The problem at this site is greasy ground with charges around it. Y54, F55, F58 and M59 of the target offer a broad hydrophobic face, V23 lies to one side, and I63 and Y66 to another. Around them sit D21, R27, K49 and D51, which can reward a well-placed polar group or punish a poorly chosen one. A binder has to cover the first kind of surface without mishandling the second.

The target is TusA, a small bacterial sulfur-carrier protein. The binder is a nanobody, numbered here sequentially along its chain rather than by an antibody scheme. Every structure and every outcome I describe is computed, with outcomes judged from the modeled interface; none is measured.

The target sequence: MKKIFEKKRNILDLRGLYCPDVVSSLRKTMRNIKNGDIILVISDDISIKQDIQYFCNFMGHNILDYHDKYIPFRYLLKRGSSTIT

The starting nanobody: QVQLVETGGGSVQAGDSLTLSCAASERIESLGFIGWYRQVPGKEREPVAALYLRSSSPNYADSVEGRFTISRDNAKNTMYLRMSSLKPEDTAVYYCAAVTGAFPGRPIYYWGQGTQVTVSS

Co-folded model of the target and the binder:
């Protein structure tokens, strides 16, 4: 047993990107992880908050936590199934 | 309160095109999100296409990307789903949906009644 009990964590770092396509980047990242996996999104751009909210709502992902008062902005997301209840 | 009414469903053959319409009771530009879901009997609703009105970027499910196009007409207060190269597996009830809600609160979903799309091989 070489793995300590840890949640799989993935990082999507959007800092320093000029005019990033946030939705496309989120979609690509979510495609490469499994349901239940955790991703940390990092940004200096407050405007992505709404994009993250609507993307997660549409795709059925969960926003577990967020810090959006001071740079860097951080959003902790959990990949869900592509279903809505 | 947002009310949504879908039209444009019907029966077509594989390879055909079909356009769905969703008329909204609120101005489209005042919504944060509007989109399409579909449901096959015995399965959960699945996302198809969405328009994120703040970013102007569409998002599509992998199974429809390249074949479906979401658009809007603000003057008619209507969103459209243009479906091309239809396949039998696209057969479903298609629902228009709008999502509102304050971050960090829970999203509030508003649903239309659904419109049937049937694609014969």
């Amino acid at each position: 047993m070489k793995k300590i009990f840890e949640k799989k964590r993935n990082i999507l770092d959007l800092r320093g990107l000029y005019c990033p396509d946030v939705v496309s980047s989120l979609r690509k990242t979510m495609r490469n992880i499994k349901n239940g996996d955790i991703i940390l999104v990092i940004s200096d751009d407050i405007s992505i908050k709404q994009d993250i909210q609507y993307f997660c709502n549409f795709m059925g992902h969960n926003i577990l936590d967020y810090h959006d008062k001071y740079i860097p902005f951080r959003y902790l997301l959990k990949r869900g199934s592509s279903t809505i209840t | 309160q947002v009310q949504l009414v879908e039209t444009g469903g019907g029966s077509v053959q594989a390879g055909d095109s079909l356009t769905l319409s969703c008329a909204a009771s609120e101005r489209i530009e005042s919504l944060g999100f509007i989109g399409w879901y579909r449901q096959v009997p015995g399965k959960e609703r699945e996302p198809v296409a969405a328009l994120y009105l703040r970013s102007s970027s569409p998002n599509y499910a992998d199974s429809v990307e390249g074949r479906f196009t979401i658009s809007r007409d603000n003057a008619k207060n209507t969103m459209y789903l243009r479906m091309s190269s239809l396949k039998p597996e696209d057969t479903a009830v298609y629902y228009c949906a709008a999502v509102t809600g304050a971050f960090p609160g829970r999203p509030i979903y508003y649903w239309g009644q659904g419109t049937q799309v049937t694609v014969s091989s």

In this starting model, binder F33 in CDR1 and A50 and Y52 in CDR2 cover the target's aromatic face. N59, also in CDR2, reaches V23, F58 and R27. In CDR3, F103 reaches K49, Q53, I63 and Y66. This is our first template.

The first mutant is Y52F, in CDR2. Predicted affinity is essentially unchanged, so the template stays as it is. Y52 lies against target V23, Y54 and F55; F52 keeps all three and adds F58. Elsewhere, binder Y37 loses its hydrogen bond to the backbone of F58. The ring seems to matter more here than its hydroxyl, which makes no modeled hydrogen bond to the target in this template.

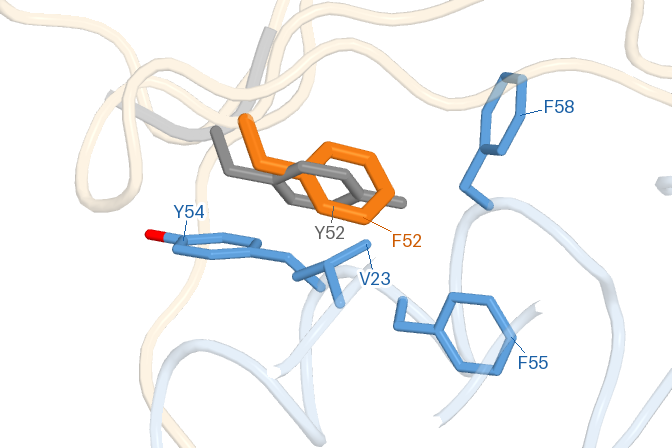
Binder substitution Y52F, with the old side chain in gray, the new one in orange, and target residues V23, Y54, F55 and F58 in blue. The close-ups each come from a single predicted structure, whose polar contacts are dashed; some don't hold up in repeat predictions, and the text doesn't count them.

Next comes S57R, at the far end of CDR2. Predicted affinity decreases, and the template is kept. S57 makes only marginal contact with target D21. An arginine might be expected to pair with that aspartate, but the model finds no reliable placement for it. Perhaps the side chain is simply too large to settle here.

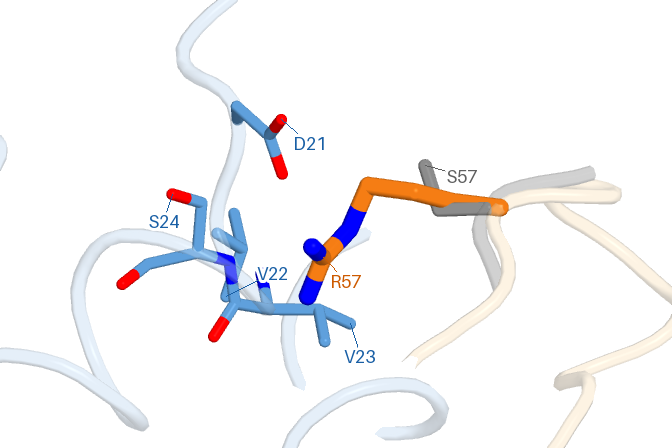
Binder substitution S57R, laid onto the earlier design's pose, near target residues D21, V22, V23 and S24.

The third mutant, P104S, changes the CDR3 loop. Predicted affinity holds steady, and the template does not move. P104 rests on target Y66, while the smaller, more polar S104 hardly reaches it. That contact looks expendable, possibly because the neighboring F103 already covers Y66.

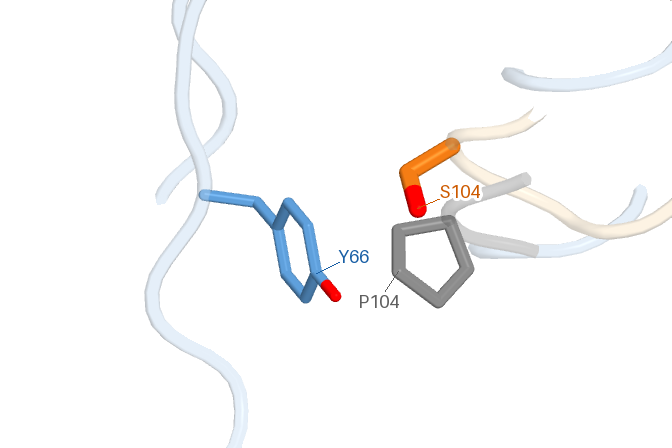
Binder substitution P104S beside target residue Y66.

Now N59I, in CDR2. Predicted affinity increases, and I59 enters the template. N59 touches V23 and F58 and hydrogen-bonds to R27. I59 gives up that hydrogen bond but lies against V23, R27 and F55. Nearby, binder Y52 swings its contacts from F55 to D51, gaining hydrogen bonds to that residue's side chain and backbone. A plausible reading is that a hydrophobic side chain suits this greasy patch better than an amide does.

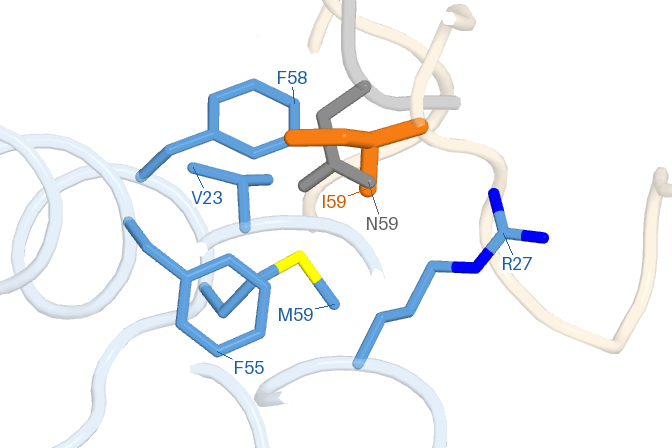
Binder substitution N59I among target residues V23, R27, F55, F58 and M59.

On this new template we try S55I, in the middle of CDR2. Predicted affinity decreases, so S55 remains. It hydrogen-bonds to target D21; I55 instead covers C19, P20 and V23. Those new contacts come with losses elsewhere: E44 no longer hydrogen-bonds to T83, P47 leaves M59, and the backbone bond from A102 to Q53 disappears. The bulk of isoleucine may cost more in the surrounding fit than it earns locally.

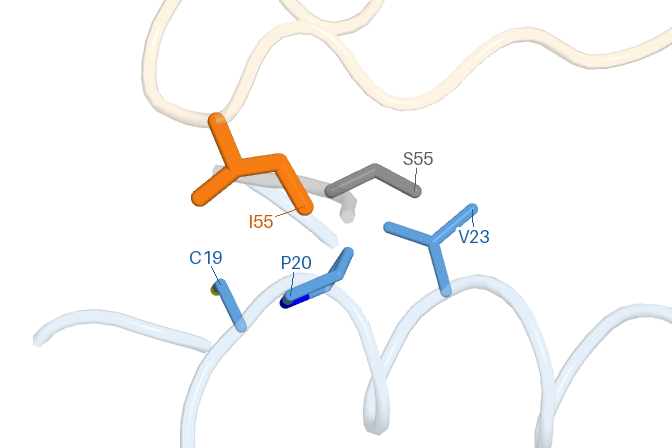
Binder substitution S55I, with the old binder laid onto the new pose, near target residues C19, P20 and V23.

The following mutant carries two substitutions, P58V in CDR2 and G105R in CDR3. Predicted affinity decreases, and neither is kept. P58 makes slight contact with target R27, and V58 has no dependable position. G105 offers a backbone hydrogen bond to Q53, which is missing once R105 is there, and the arginine has no dependable position either. A long, charged side chain may disturb the loop at 105, but the pair cannot tell us which substitution does the harm.

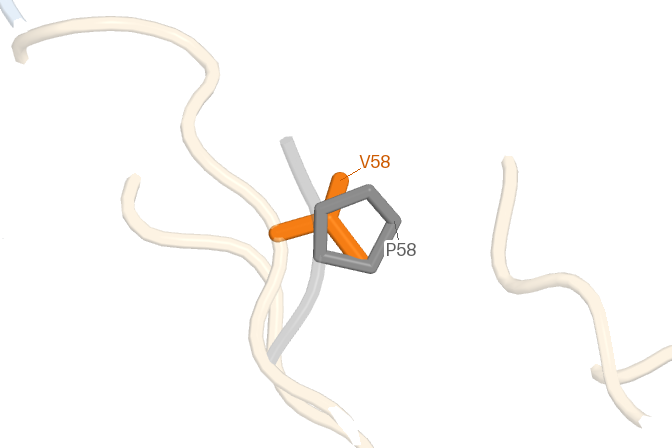
Binder substitution P58V, with no target residue close enough to be drawn.

Back in CDR1, we test F33Y. Predicted affinity decreases, and F33 stays. The phenylalanine touches target Y54, F55 and F58; the tyrosine keeps Y54 and F58 but loses F55. Y52 also loses its hydrogen bond to the backbone of D51, and R54 loses contacts with S47 and D51. The added hydroxyl is probably unwelcome against such a hydrophobic surface.

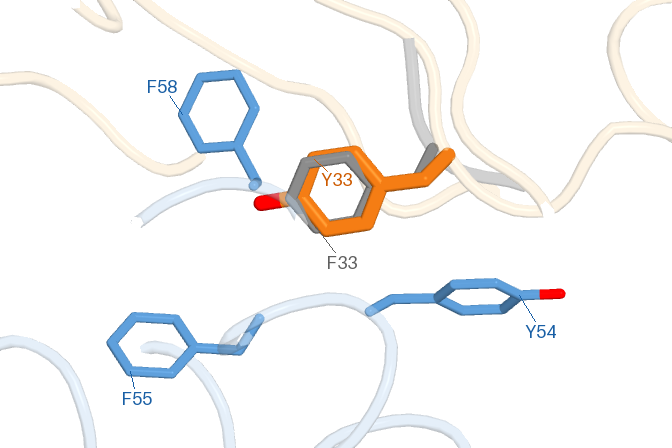
Binder substitution F33Y facing target residues Y54, F55 and F58.

Y52F returns, this time joined by P107L in CDR3. Predicted affinity increases, and both substitutions enter the template. F52 abandons the hydrogen bonds to D51 and settles on V23, Y54 and F55. P107 touches only N57, whereas L107 reaches Q53, Y54 and N57. There are losses too, including the hydrogen bond from E44 to T83. More hydrophobic coverage is the likely benefit. Y52F alone is neutral on the starting design, but P107L is never tested alone, so the credit stays shared.

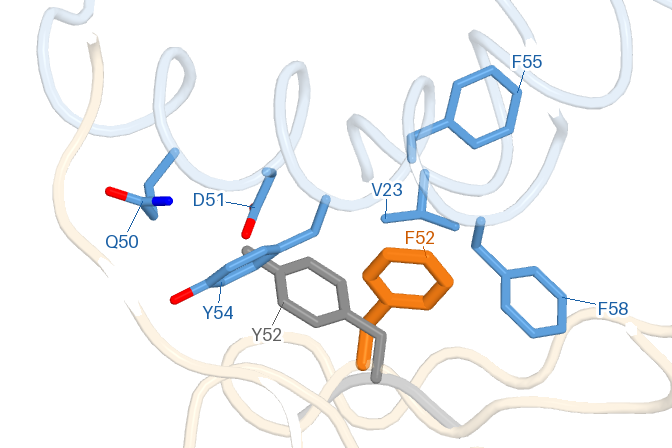
Binder substitution Y52F, made together with P107L, among target residues V23, Q50, D51, Y54, F55 and F58.

With that template we turn to F103Y, in CDR3. Predicted affinity decreases, and F103 is retained. Its ring contacts K49, Q53, I63 and Y66, and its backbone hydrogen-bonds to Q53. Y103 preserves the backbone bond, but its side chain now meets only Q53. The extra polar group seems poorly suited to the place the plain ring occupies.

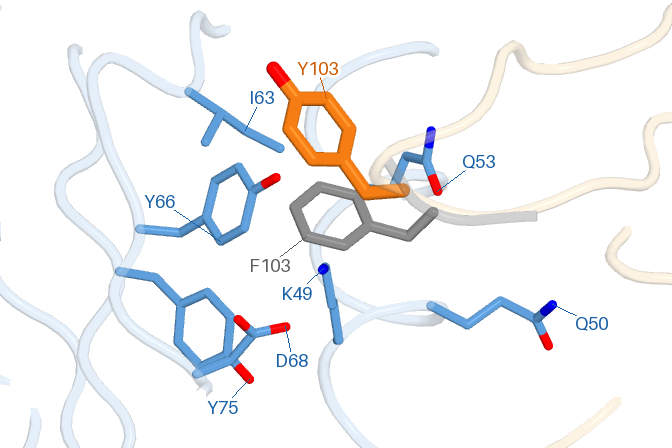
Binder substitution F103Y near target residues K49, Q50, Q53, I63, Y66, D68 and Y75.

The next mutant is F52Y/S57T, both in CDR2. Predicted affinity decreases, and the template is unchanged. F52 lies on V23, Y54 and F55; Y52 keeps V23, picks up D51 and leaves both aromatics. T57 retains the hydrogen bond to D21 that S57 makes, but not the contact with V23. Lost aromatic coverage may be part of the cost, though the two substitutions are not separated.

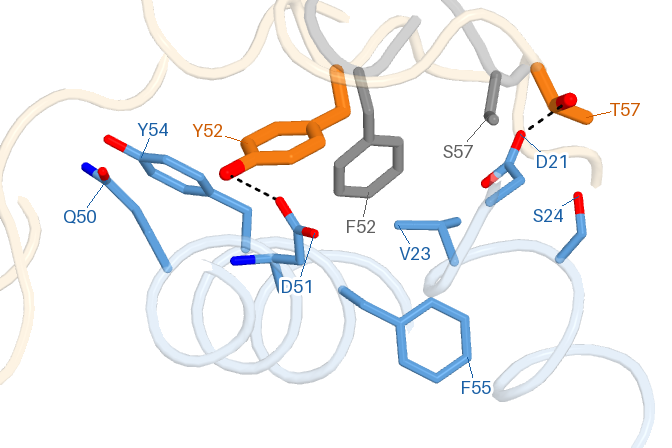
Binder substitutions F52Y and S57T among target residues D21, V23, S24, Q50, D51, Y54 and F55.

We revisit CDR1 with F33I. Predicted affinity decreases, and F33 stays again. Both side chains touch Y54 and F58, so the list of contacts does not explain the drop. Isoleucine lacks an aromatic ring, but I would not lean on that alone.

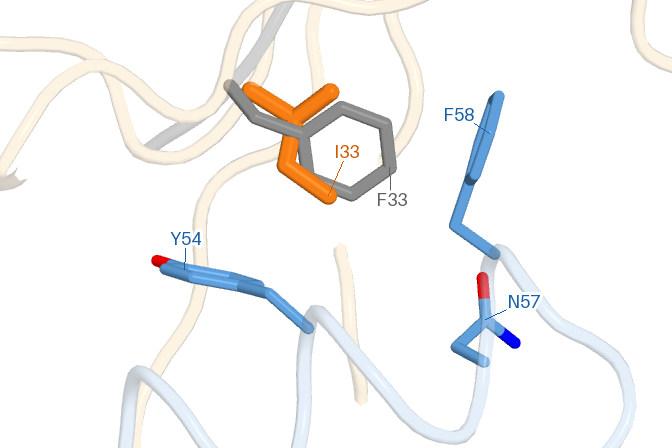
Binder substitution F33I beside target residues Y54, N57 and F58.

A50I, at the start of CDR2, comes next. Predicted affinity decreases, and A50 is kept. Alanine and isoleucine both sit against target F58. The mutant even gains contacts from F52 to F58 and from R54 to D51, but the salt bridge between binder D62 and target R31 is lost. The larger side chain may be crowding a spot that suits a small one.

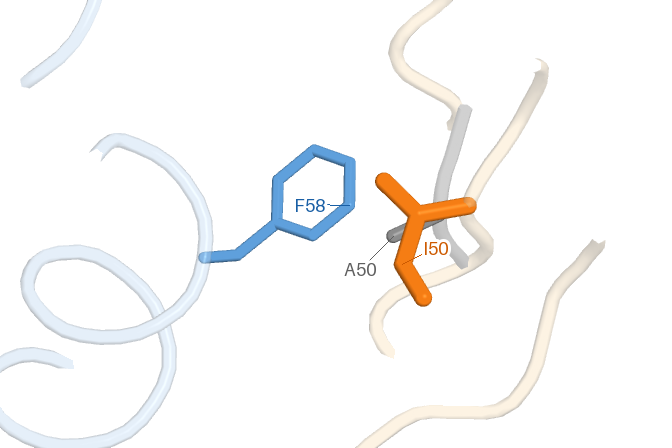
Binder substitution A50I against target residue F58.

Two substitutions follow together: S55A in CDR2 and G105M in CDR3. Predicted affinity increases, and both join the template. S55 now only grazes V23, while A55 makes a fuller contact. M105 keeps the backbone hydrogen bond to Q53 that G105 makes. Around them, F52 gains F58, R54 gains D51, and the backbone of S56 hydrogen-bonds to D21, while F103 and G101 each lose a backbone bond. A small nonpolar side chain seems to fit at 55, but the pair leaves the credit undivided.

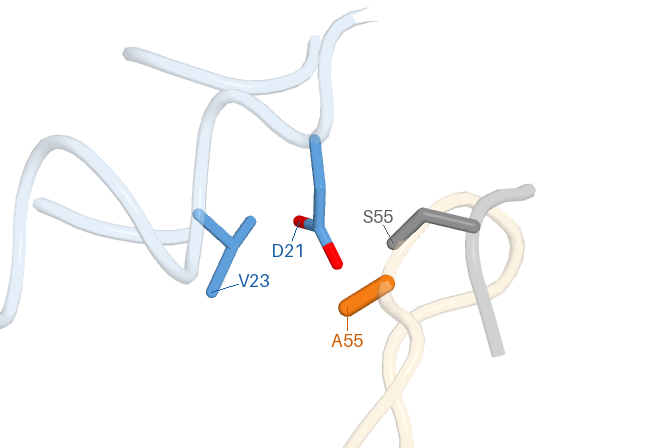
Binder substitution S55A, made together with G105M, near target residues D21 and V23.

A102N takes us along CDR3. Predicted affinity stays about level, and A102 remains. Residue 102 meets the target through a backbone hydrogen bond to Q50, which both versions make. Since the modeled contact does not depend on the side chain, a neutral result is reasonable.

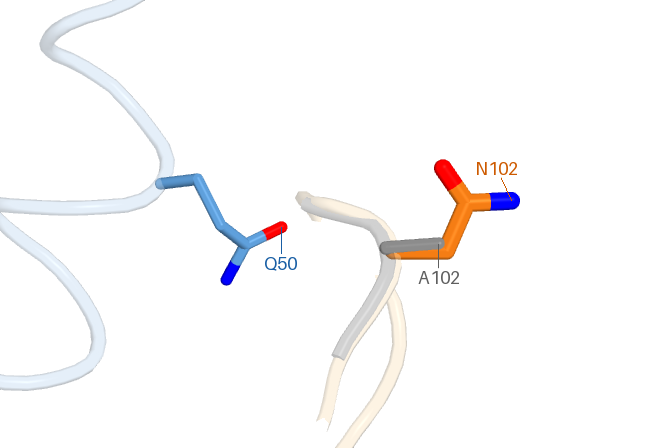
Binder substitution A102N near target residue Q50.

The next mutant is S56G/F103R. Predicted affinity decreases sharply, and the template stands. S56 hydrogen-bonds to D21 through both side chain and backbone; G56 holds neither bond. F103 covers K49, Q53, Y66 and Y75, and R103 keeps none of them. M105 gains K49 and Q53, but that does not rescue the mutant. Placing a positive charge near K49 is probably unfavorable, though the loss at 56 may contribute as well.

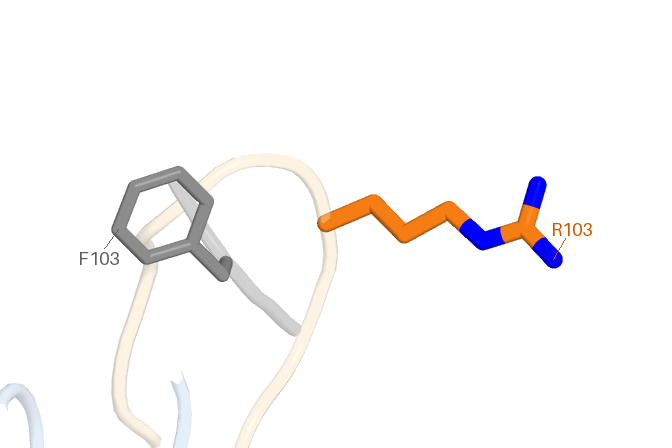
Binder substitution F103R, with the old binder laid onto the new pose and no target residue close enough to be drawn.

F33L is our third look at that CDR1 position. Predicted affinity is about the same, and the template keeps F33. L33 touches Y54 and F58, just as F33 does. A flexible hydrophobic side chain seems tolerable here, although the contacts do not show why leucine fares better than isoleucine.

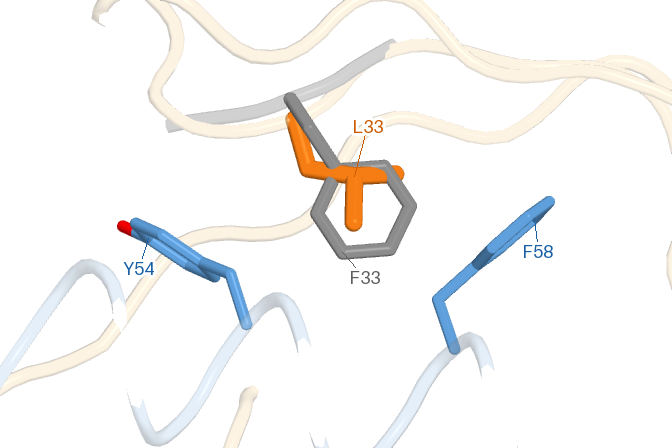
Binder substitution F33L against target residues Y54 and F58.

Then G101P, in CDR3. Predicted affinity increases, and P101 enters the template. G101 makes a backbone hydrogen bond to Y54; P101 gives that up and rests on Q50. M105 now reaches K49, Q53 and Y66, while F103 gives up K49, Q53 and its backbone bond to Q50. Proline's stiffness may favor a loop shape that lets M105 take over part of that surface.

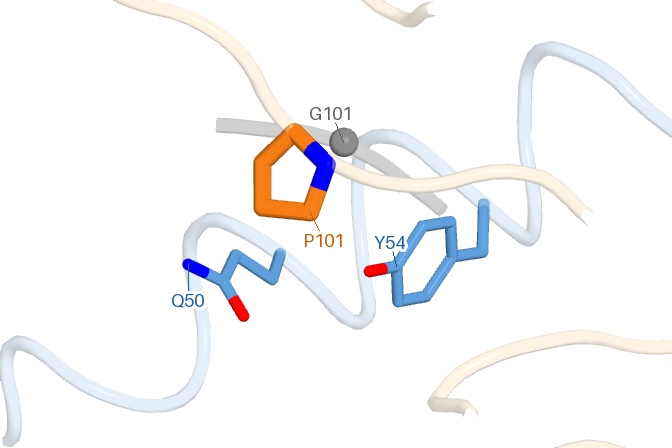
Binder substitution G101P near target residues Q50 and Y54.

That mutant is the best design overall, with predicted affinity far above the starting nanobody's. It carries Y52F, S55A, N59I, G101P, G105M and P107L.

The best design: QVQLVETGGGSVQAGDSLTLSCAASERIESLGFIGWYRQVPGKEREPVAALFLRASSPIYADSVEGRFTISRDNAKNTMYLRMSSLKPEDTAVYYCAAVTPAFPMRLIYYWGQGTQVTVSS

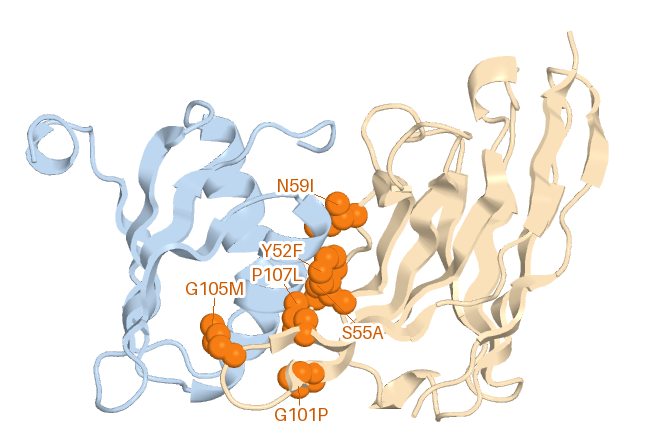
The whole complex, with the target in pale blue, the binder in pale orange, and the side chains that differ from the start as orange spheres.

So what does this target want from a binder? The predictions favor a hydrophobic center. At 33, phenylalanine or leucine serves against Y54 and F58, while tyrosine and isoleucine do not. At 50, keep alanine beside F58. At 52, phenylalanine covers V23 and the aromatics well, although its advantage over tyrosine appears only in combinations. Isoleucine at 59 has the clearest support, because it is tested alone.

At 55, avoid isoleucine; alanine is promising, but its gain is shared with methionine at 105. In the best model, M105 covers K49, Q53, I63 and Y66, and L107 covers Q53, Y54 and N57; leucine's benefit is likewise shared. Proline at 101 is favored on its own. Phenylalanine is the safer choice at 103, since tyrosine hurts and arginine belongs to the worst pair.

Polar groups still have a place at the rim. S56 hydrogen-bonds to D21, R54 pairs with D51, and D62 bonds to T83 and T85, though only S56 is ever varied, and never alone. At 57, serine is preferable to arginine, and threonine is doubtful. The alternatives tried at 102 and 104 change little. Above all, the predictions advise against adding bulk or charge merely because a partner seems near: it has to fit there, too.